# Fitting a nanobody to a YokE-like PH domain

How does a binder grip a surface where oily side chains sit among charges and exposed backbone? Nonpolar groups need covering, while any polar group that loses its water needs a new partner. That is the problem posed by this site on a YokE-like PH domain-containing protein from Chloroflexota.

Target sequence: MGDYNRSTKEISFEQITPDVMQSINQYIEKYNLGDILKDVSQCIISTSEKIKKGLFGGAGPKLLVQTAILTNRWLILADRVDQNAIYIRTMQLSDITVEDYEKSSFYKMIPDTGLNISGMVTDASENGTFFLPLGKDAAGDKFKEAVIRLVQEAKK

Starting nanobody: EVQLQASGGGLVQAGGSLRLSCAASGSTSSKVIRAWYRQSPGKERELVAKSLGGRKDYADSVKGRFTISNDAAKNTVDLQMNSLKPEDTAVYYCNAQILRLVGGWWLIKDVWGQGTQVTVSS

Structure prediction before any mutation:
């Protein structure tokens, strides 16, 4: 957090690279999630590139490339860390709460952009609040607003 | 795992001072946000002060009266409370927010200490 230059762009579902899509499909099979890719609302790719000598003394990856799929019921994240491992996270929108990071108590101490996400993650080994980084740009803002809206709708 | 121990509460006259201390044990690093919160009867817990490295943030109601400070040698974070008012009466809680990298994501975990009562008489 705070140590990155971030950008987001909207992509189509068909633009998701085969290796990322394969990783997502393997995760869906492993956890028996069914048809969670139905009714896709928005897909993005976000890039986070490390700033030298940030707030955390260079801790964390040098490059994070995140693919996100937002459906009416699910948020699916595929994080490529340092051009190597892909980490998959899936969340039912009815099982999470979200907060605009810029409205959180953390923002004043650690300026950044994205979403704070709390609640049930399919593969959670730890509880807490996860930070979803997004670019401070049109696609990042649009995705942030869409997630907030669909989470609210999923809880009706 | 991080464990927090708050101390220093008590009864004080309005206009007086108190110093709260929060000792941390276990693994801590520069990636830890230290804070004091308070909760008055019938109200929600509210932020009083936060510290990360040299950055400090205060609630408007305590600015100029309260000072958060870090003692790295003792691994404590103190809250110096001056010019106390009856409105400052509350249970005070210390908190640590630990930032961990989990699969490319920053996880924010909260650790809370036991509360310490501060009572300010008029």

All structures and effects on binding here come from computation, not experiment. Numbering is sequential along each chain, with no antibody scheme. Each mutant is compared with the parent, the best design so far, and swaps always refer to the nanobody.

## CDR1 and CDR2 at the target's helix and loops

Lys31Ile/Lys50Phe is predicted to weaken binding sharply. In the parent, Lys31 rests on target Phe56, while Lys50 lies against target Met109 and hydrogen-bonds to target Ser105. The mutant cannot be placed reliably. Phenylalanine cannot replace those hydrogen bonds, which may be part of the cost.

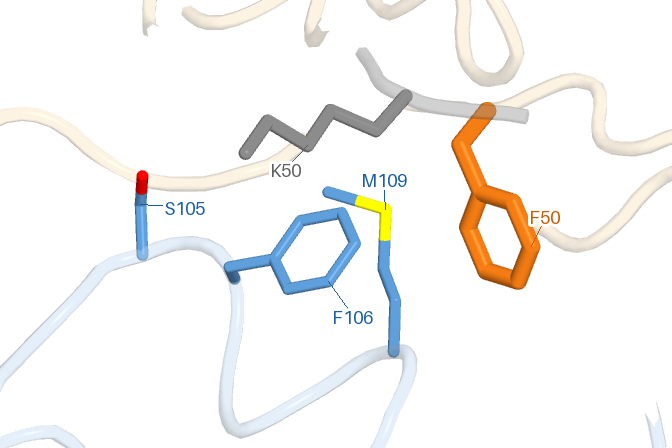
Lys50Phe beside target Ser105, Phe106 and Met109, with the old side chain gray, the new one orange and target residues blue. Dashes in these pictures mark polar contacts in a single prediction; only those that persist from model to model count as bonds in the text.

## CDR3 along the target's strands

With Leu107Val/Ile108Leu, predicted affinity decreases. The parent's Leu107 covers target Glu126, Gly128 and Phe130. Its Ile108 touches target Met1 and Phe106 and pairs backbone to backbone with target Thr129. The mutant's position is uncertain, but staying hydrophobic is apparently not enough here.

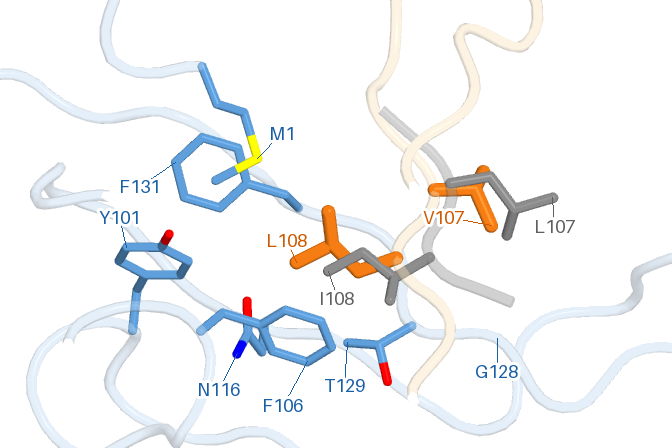
Leu107Val/Ile108Leu near target Phe106, Gly128 and Thr129.

Leu99Tyr/Gly104Ile brings a large decrease in predicted affinity. Leu99 sits against target Phe56, and Gly104 only grazes target Leu64 and Val81. No dependable model emerges. Isoleucine may restrict a bend that glycine allows, or tyrosine's hydroxyl may lack a partner.

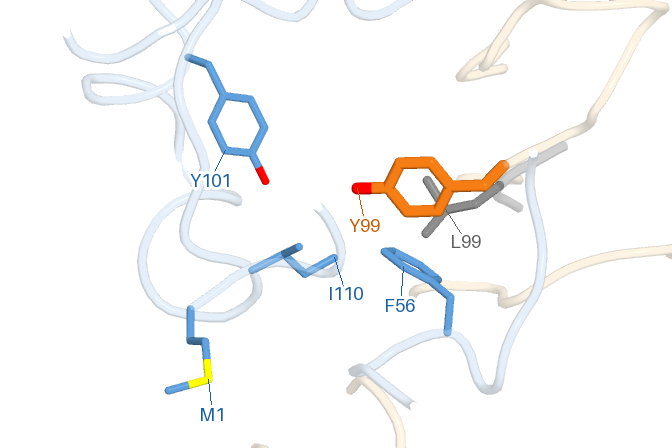
Leu99Tyr near target Met1, Phe56 and Ile110.

Leu99Val/Trp105Val is predicted to weaken binding greatly. The parent's Trp105 spreads over target Leu77, Asp79, Arg89 and Phe130 and hydrogen-bonds to that aspartate. Both swaps shorten a side chain and branch it next to the backbone, but with the complex unresolved, the cause stays open.

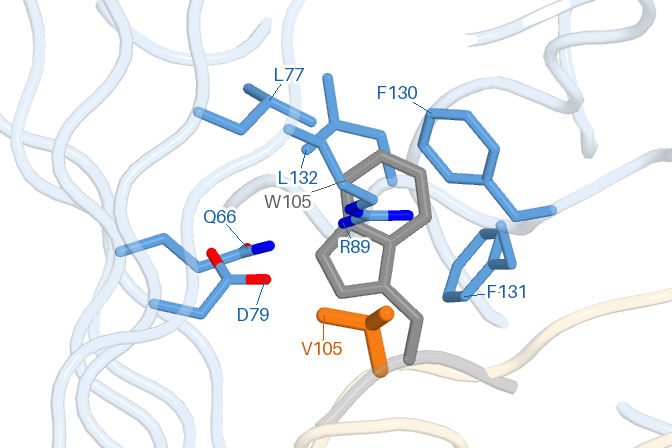
Trp105Val near target Leu77, Asp79, Arg89 and Phe130.

Arg55Lys/Trp105Ala is predicted to strengthen binding and becomes the parent. In CDR2, Lys55 keeps arginine's hydrogen bond to the backbone of target Met109 and now packs there instead of on target Leu55. Ala105 retains only tryptophan's contact with target Phe130. Elsewhere, the binder's Ile33 gains target Phe106 and its Leu52 gains target Met109. Shedding bulk may let the nanobody settle onto this patch, though neither swap can take sole credit.

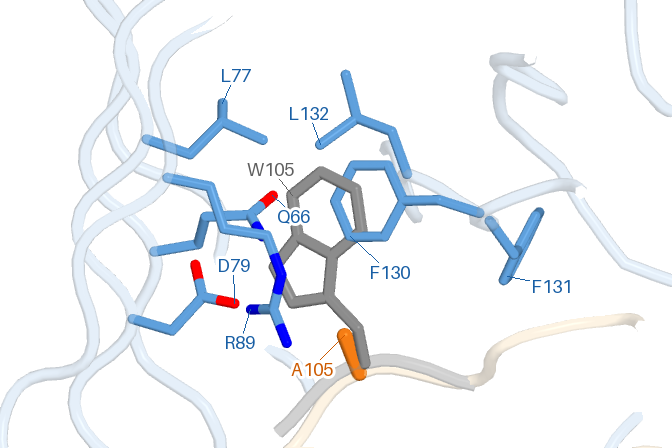
Trp105Ala near target Asp79, Arg89 and Phe130.

Predicted affinity decreases steeply with Gln97Asn/Leu107Pro. Gln97 leans on target Phe106, and Leu107 on target Gly128 and Phe130. The mutant has no trustworthy placement. Proline constrains the backbone and could distort the neighboring pairing with target Thr129.

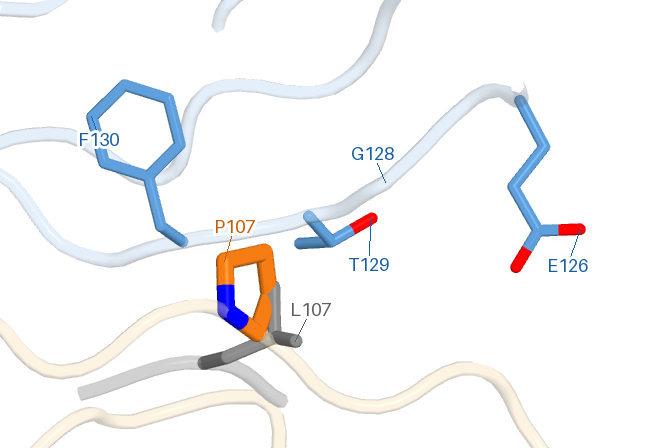
Leu107Pro near target Gly128, Thr129 and Phe130.

Gly103Thr/Ala105Ser is predicted to weaken binding. Where glycine hardly meets the target, Thr103 reaches target Tyr87 and hydrogen-bonds to target Arg89. Ser105 stays on target Phe130, while the binder's Trp106 trades target Ala59 for Phe131. These contacts do not explain the loss, though burying serine's hydroxyl could be costly.

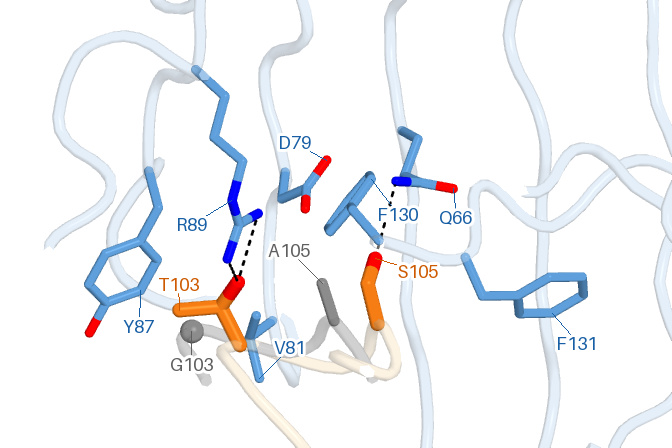
Gly103Thr/Ala105Ser near target Tyr87, Arg89 and Phe130.

For Arg100Asn/Ile108Leu, predicted affinity decreases markedly, and the binding mode is unclear. Neutral asparagine cannot keep Arg100's salt bridge to target Glu126. Leucine also favors an extended backbone less than isoleucine does, which may matter opposite target Thr129.

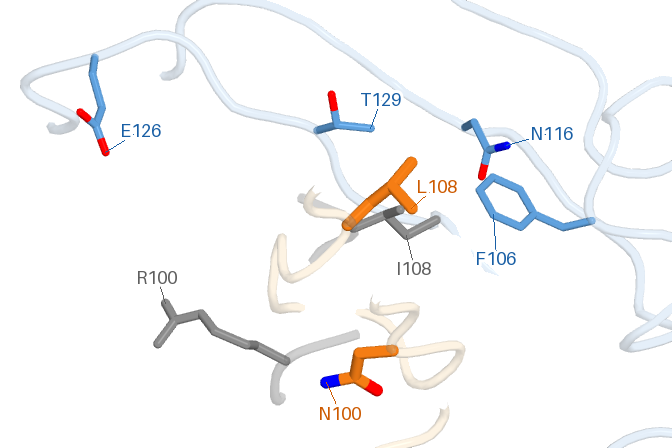
Arg100Asn/Ile108Leu near target Phe106, Glu126 and Thr129.

## The patch around target Met109

Leu52Gln/Asp57Gly is predicted to weaken binding severely. The parent's Leu52 covers target Met109 and Ile110, and Asp57 forms a salt bridge with target Lys108. The mutant cannot be positioned with confidence, plausibly because it puts an amide on an oily surface while removing a charge pair.

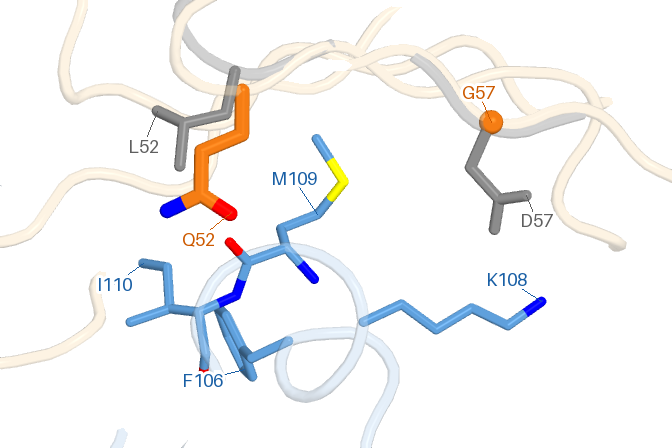
Leu52Gln/Asp57Gly laid onto the earlier design's pose, near target Lys108, Met109 and Ile110.

Leu52Tyr/Gln97Thr leaves predicted affinity essentially unchanged, so the parent stays. Tyr52 covers target Met109 and Ile110 as leucine does, and Thr97 takes over glutamine's contact with target Phe106. Both positions seem to allow some variety when that packing survives.

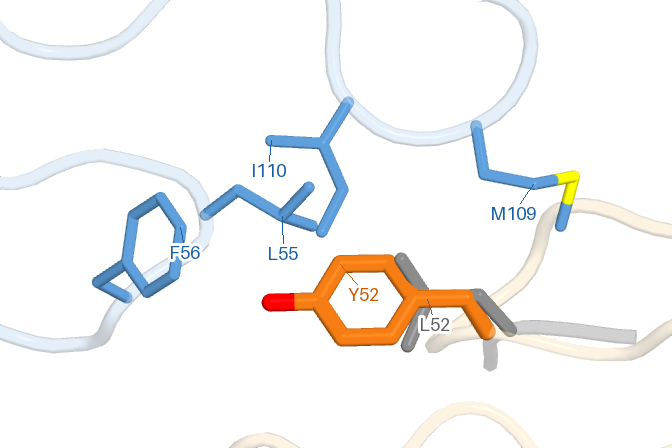
Leu52Tyr near target Met109 and Ile110.

## CDR3 and its hydrophobic neighbors

Predicted affinity decreases with Gly103Leu/Ala105Val. Leu103 reaches target Tyr87, and Val105 adds target Arg89 to alanine's contact with Phe130. However, the binder's Leu107 loses target Gly128, so the added bulk may be nudging the loop out of place.

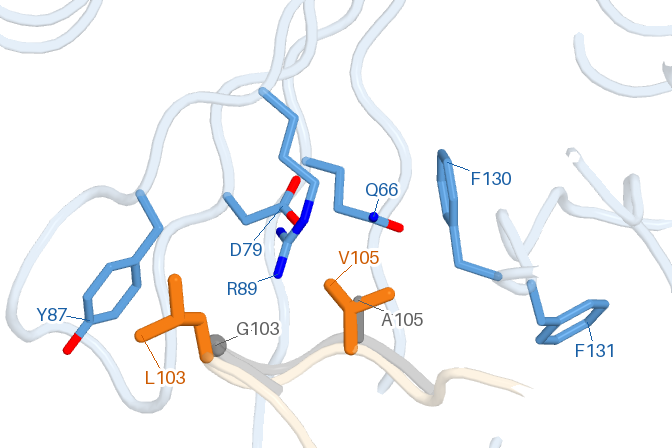
Gly103Leu/Ala105Val near target Tyr87, Arg89 and Phe130.

With Leu99Phe/Leu101Phe, predicted affinity increases, and both swaps carry forward. Position 99 moves from target Phe56 to Phe106 and Ile110. Phe101 keeps target Gly60 and Pro61 and extends to Leu64 and Val81. The binder's Ile33 exchanges target Phe106 for Ile110, and its Gly103 gains a backbone hydrogen bond to target Arg89. Together, the rings probably cover nonpolar surface that leucines cannot reach.

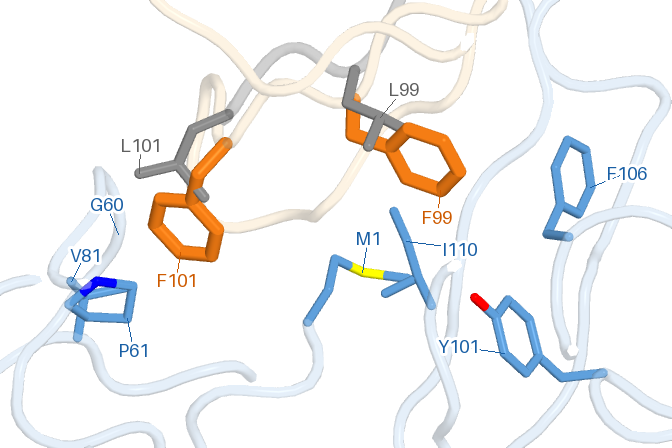
Leu99Phe/Leu101Phe near target Pro61, Val81, Phe106 and Ile110.

Ile33Met/Leu107Pro is predicted to weaken binding substantially. In CDR1, Met33 adds target Phe106 to isoleucine's contacts with Met109 and Ile110. Pro107 only skims target Phe130, where leucine packs, and the bond from Gly103 to target Arg89 disappears. Proline, shared with an earlier steep loss, is the likelier cause.

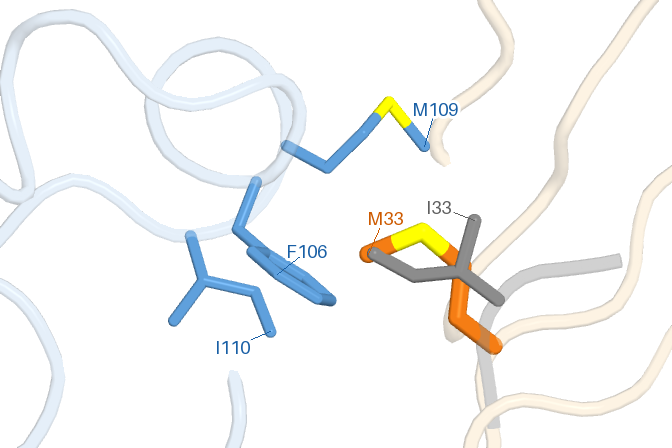
Ile33Met near target Phe106, Met109 and Ile110.

Gln97Asn/Gly103Arg is predicted to strengthen binding and is the new parent. Asn97 stays against target Phe106. Arg103 keeps the backbone hydrogen bond to target Arg89 and adds packing on target Tyr87, perhaps enough to offset bringing like charges together. Threonine and leucine also reach that tyrosine in weaker-ranked mutants, so the contact alone guarantees nothing. Asn97's presence here casts further suspicion on its earlier partner, Pro107.

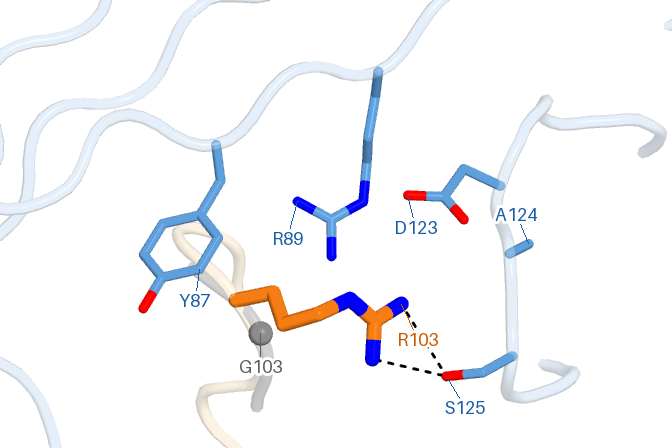
Gly103Arg near target Tyr87, Arg89 and Asp123.

Ser29Leu/Leu107Ile decreases predicted affinity. Ser29 in CDR1 brushes target Ala59, whereas Leu29 finds no lasting partner. Ile107 keeps target Gly128 and Phe130 but loses Glu126, and the binder's Lys31 loses a salt bridge to target Asp3. Either loss could contribute.

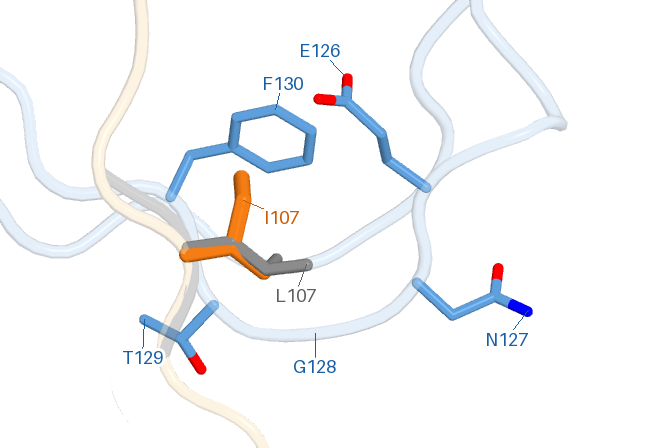
Leu107Ile near target Glu126, Gly128 and Phe130.

Lys55Phe/Ala105Trp is predicted to weaken binding. Phe55 touches target Met109 just as lysine does. Trp105 fills in against target Leu77, Arg89 and Phe130, far more fully than alanine. Yet the binder's Phe101 loses target Leu64, and its Val102 loses a backbone hydrogen bond to target Arg89. The large ring may gain its contacts at its neighbors' expense.

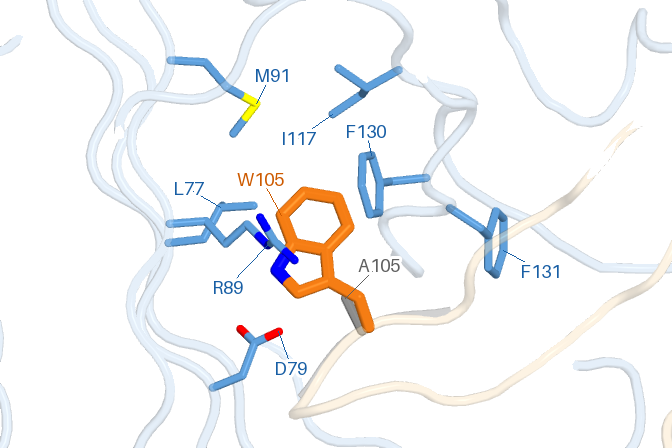
Ala105Trp near target Leu77, Arg89 and Phe130.

## Around the target's helical patch

With Leu52Ile/Asn97Ile, predicted affinity decreases. Position 52 leaves target Met109 and Ile110 for Leu55 and Phe56, while Ile97 adds target Met109 to its Phe106 contact. The binder's Lys50 shifts its hydrogen bond from target Ser105 to Met109, and its Lys55 and Asp57 lose packing. CDR2 appears to slip, at a cost that a new salt bridge from Arg103 to target Asp123 does not repay.

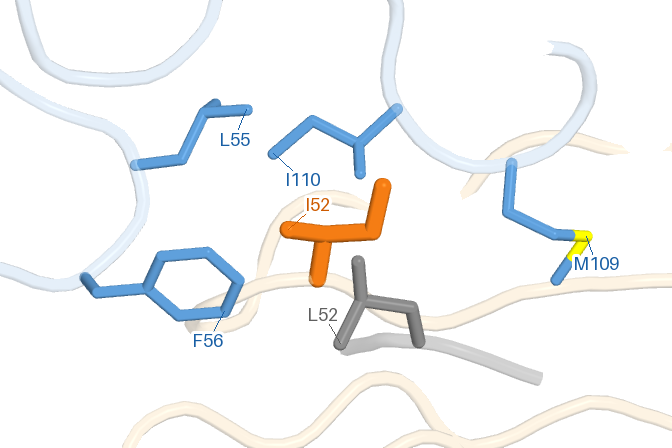
Leu52Ile near target Leu55, Phe56, Met109 and Ile110.

## What this target wants

The best design carries Arg55Lys/Gln97Asn/Leu99Phe/Leu101Phe/Gly103Arg/Trp105Ala. Its predicted affinity is far higher than the start's, and its interface is modelled with confidence.

Best nanobody: EVQLQASGGGLVQAGGSLRLSCAASGSTSSKVIRAWYRQSPGKERELVAKSLGGKKDYADSVKGRFTISNDAAKNTVDLQMNSLKPEDTAVYYCNANIFRFVRGAWLIKDVWGQGTQVTVSS

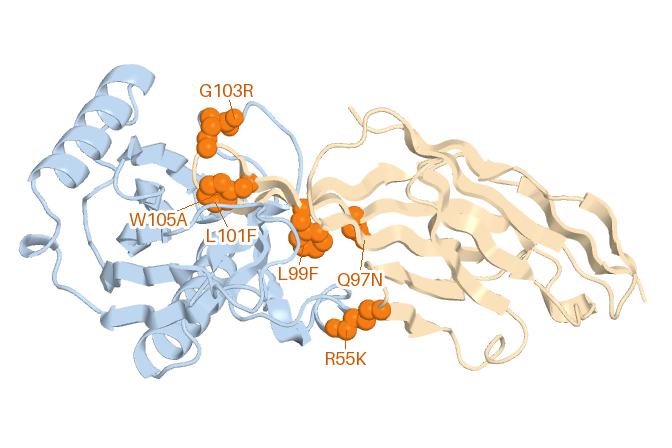
The whole final complex, with the target pale blue, the binder pale orange and side chains that differ from the start as orange spheres.

Because every swap comes paired, single-position preferences are inferences. The predictions favor hydrophobic cover for target Phe106, Met109 and Ile110, supplied by the binder's Ile33, Leu52 and Phe99, with Phe101 reaching target Leu64 and Val81. They favor keeping Trp106, Leu107 and Ile108, the stretch whose backbone pairs with target Phe131 and Thr129.

Around that core, the favored design sets Lys31 against target Asp3, Asp57 against target Lys108 and Arg100 against target Glu126. Lys50 hydrogen-bonds to target Ser105, Lys55 rests on target Met109, and a compact Asn97 meets target Phe106. Along CDR3, the predictions prefer arginine at 103, glycine at 104 and a small alanine at 105.

They disfavor proline at 107, reshaping the side chains at 107 and 108, removing the charge pairs, and adding bulk that seems to pull neighboring residues off the target.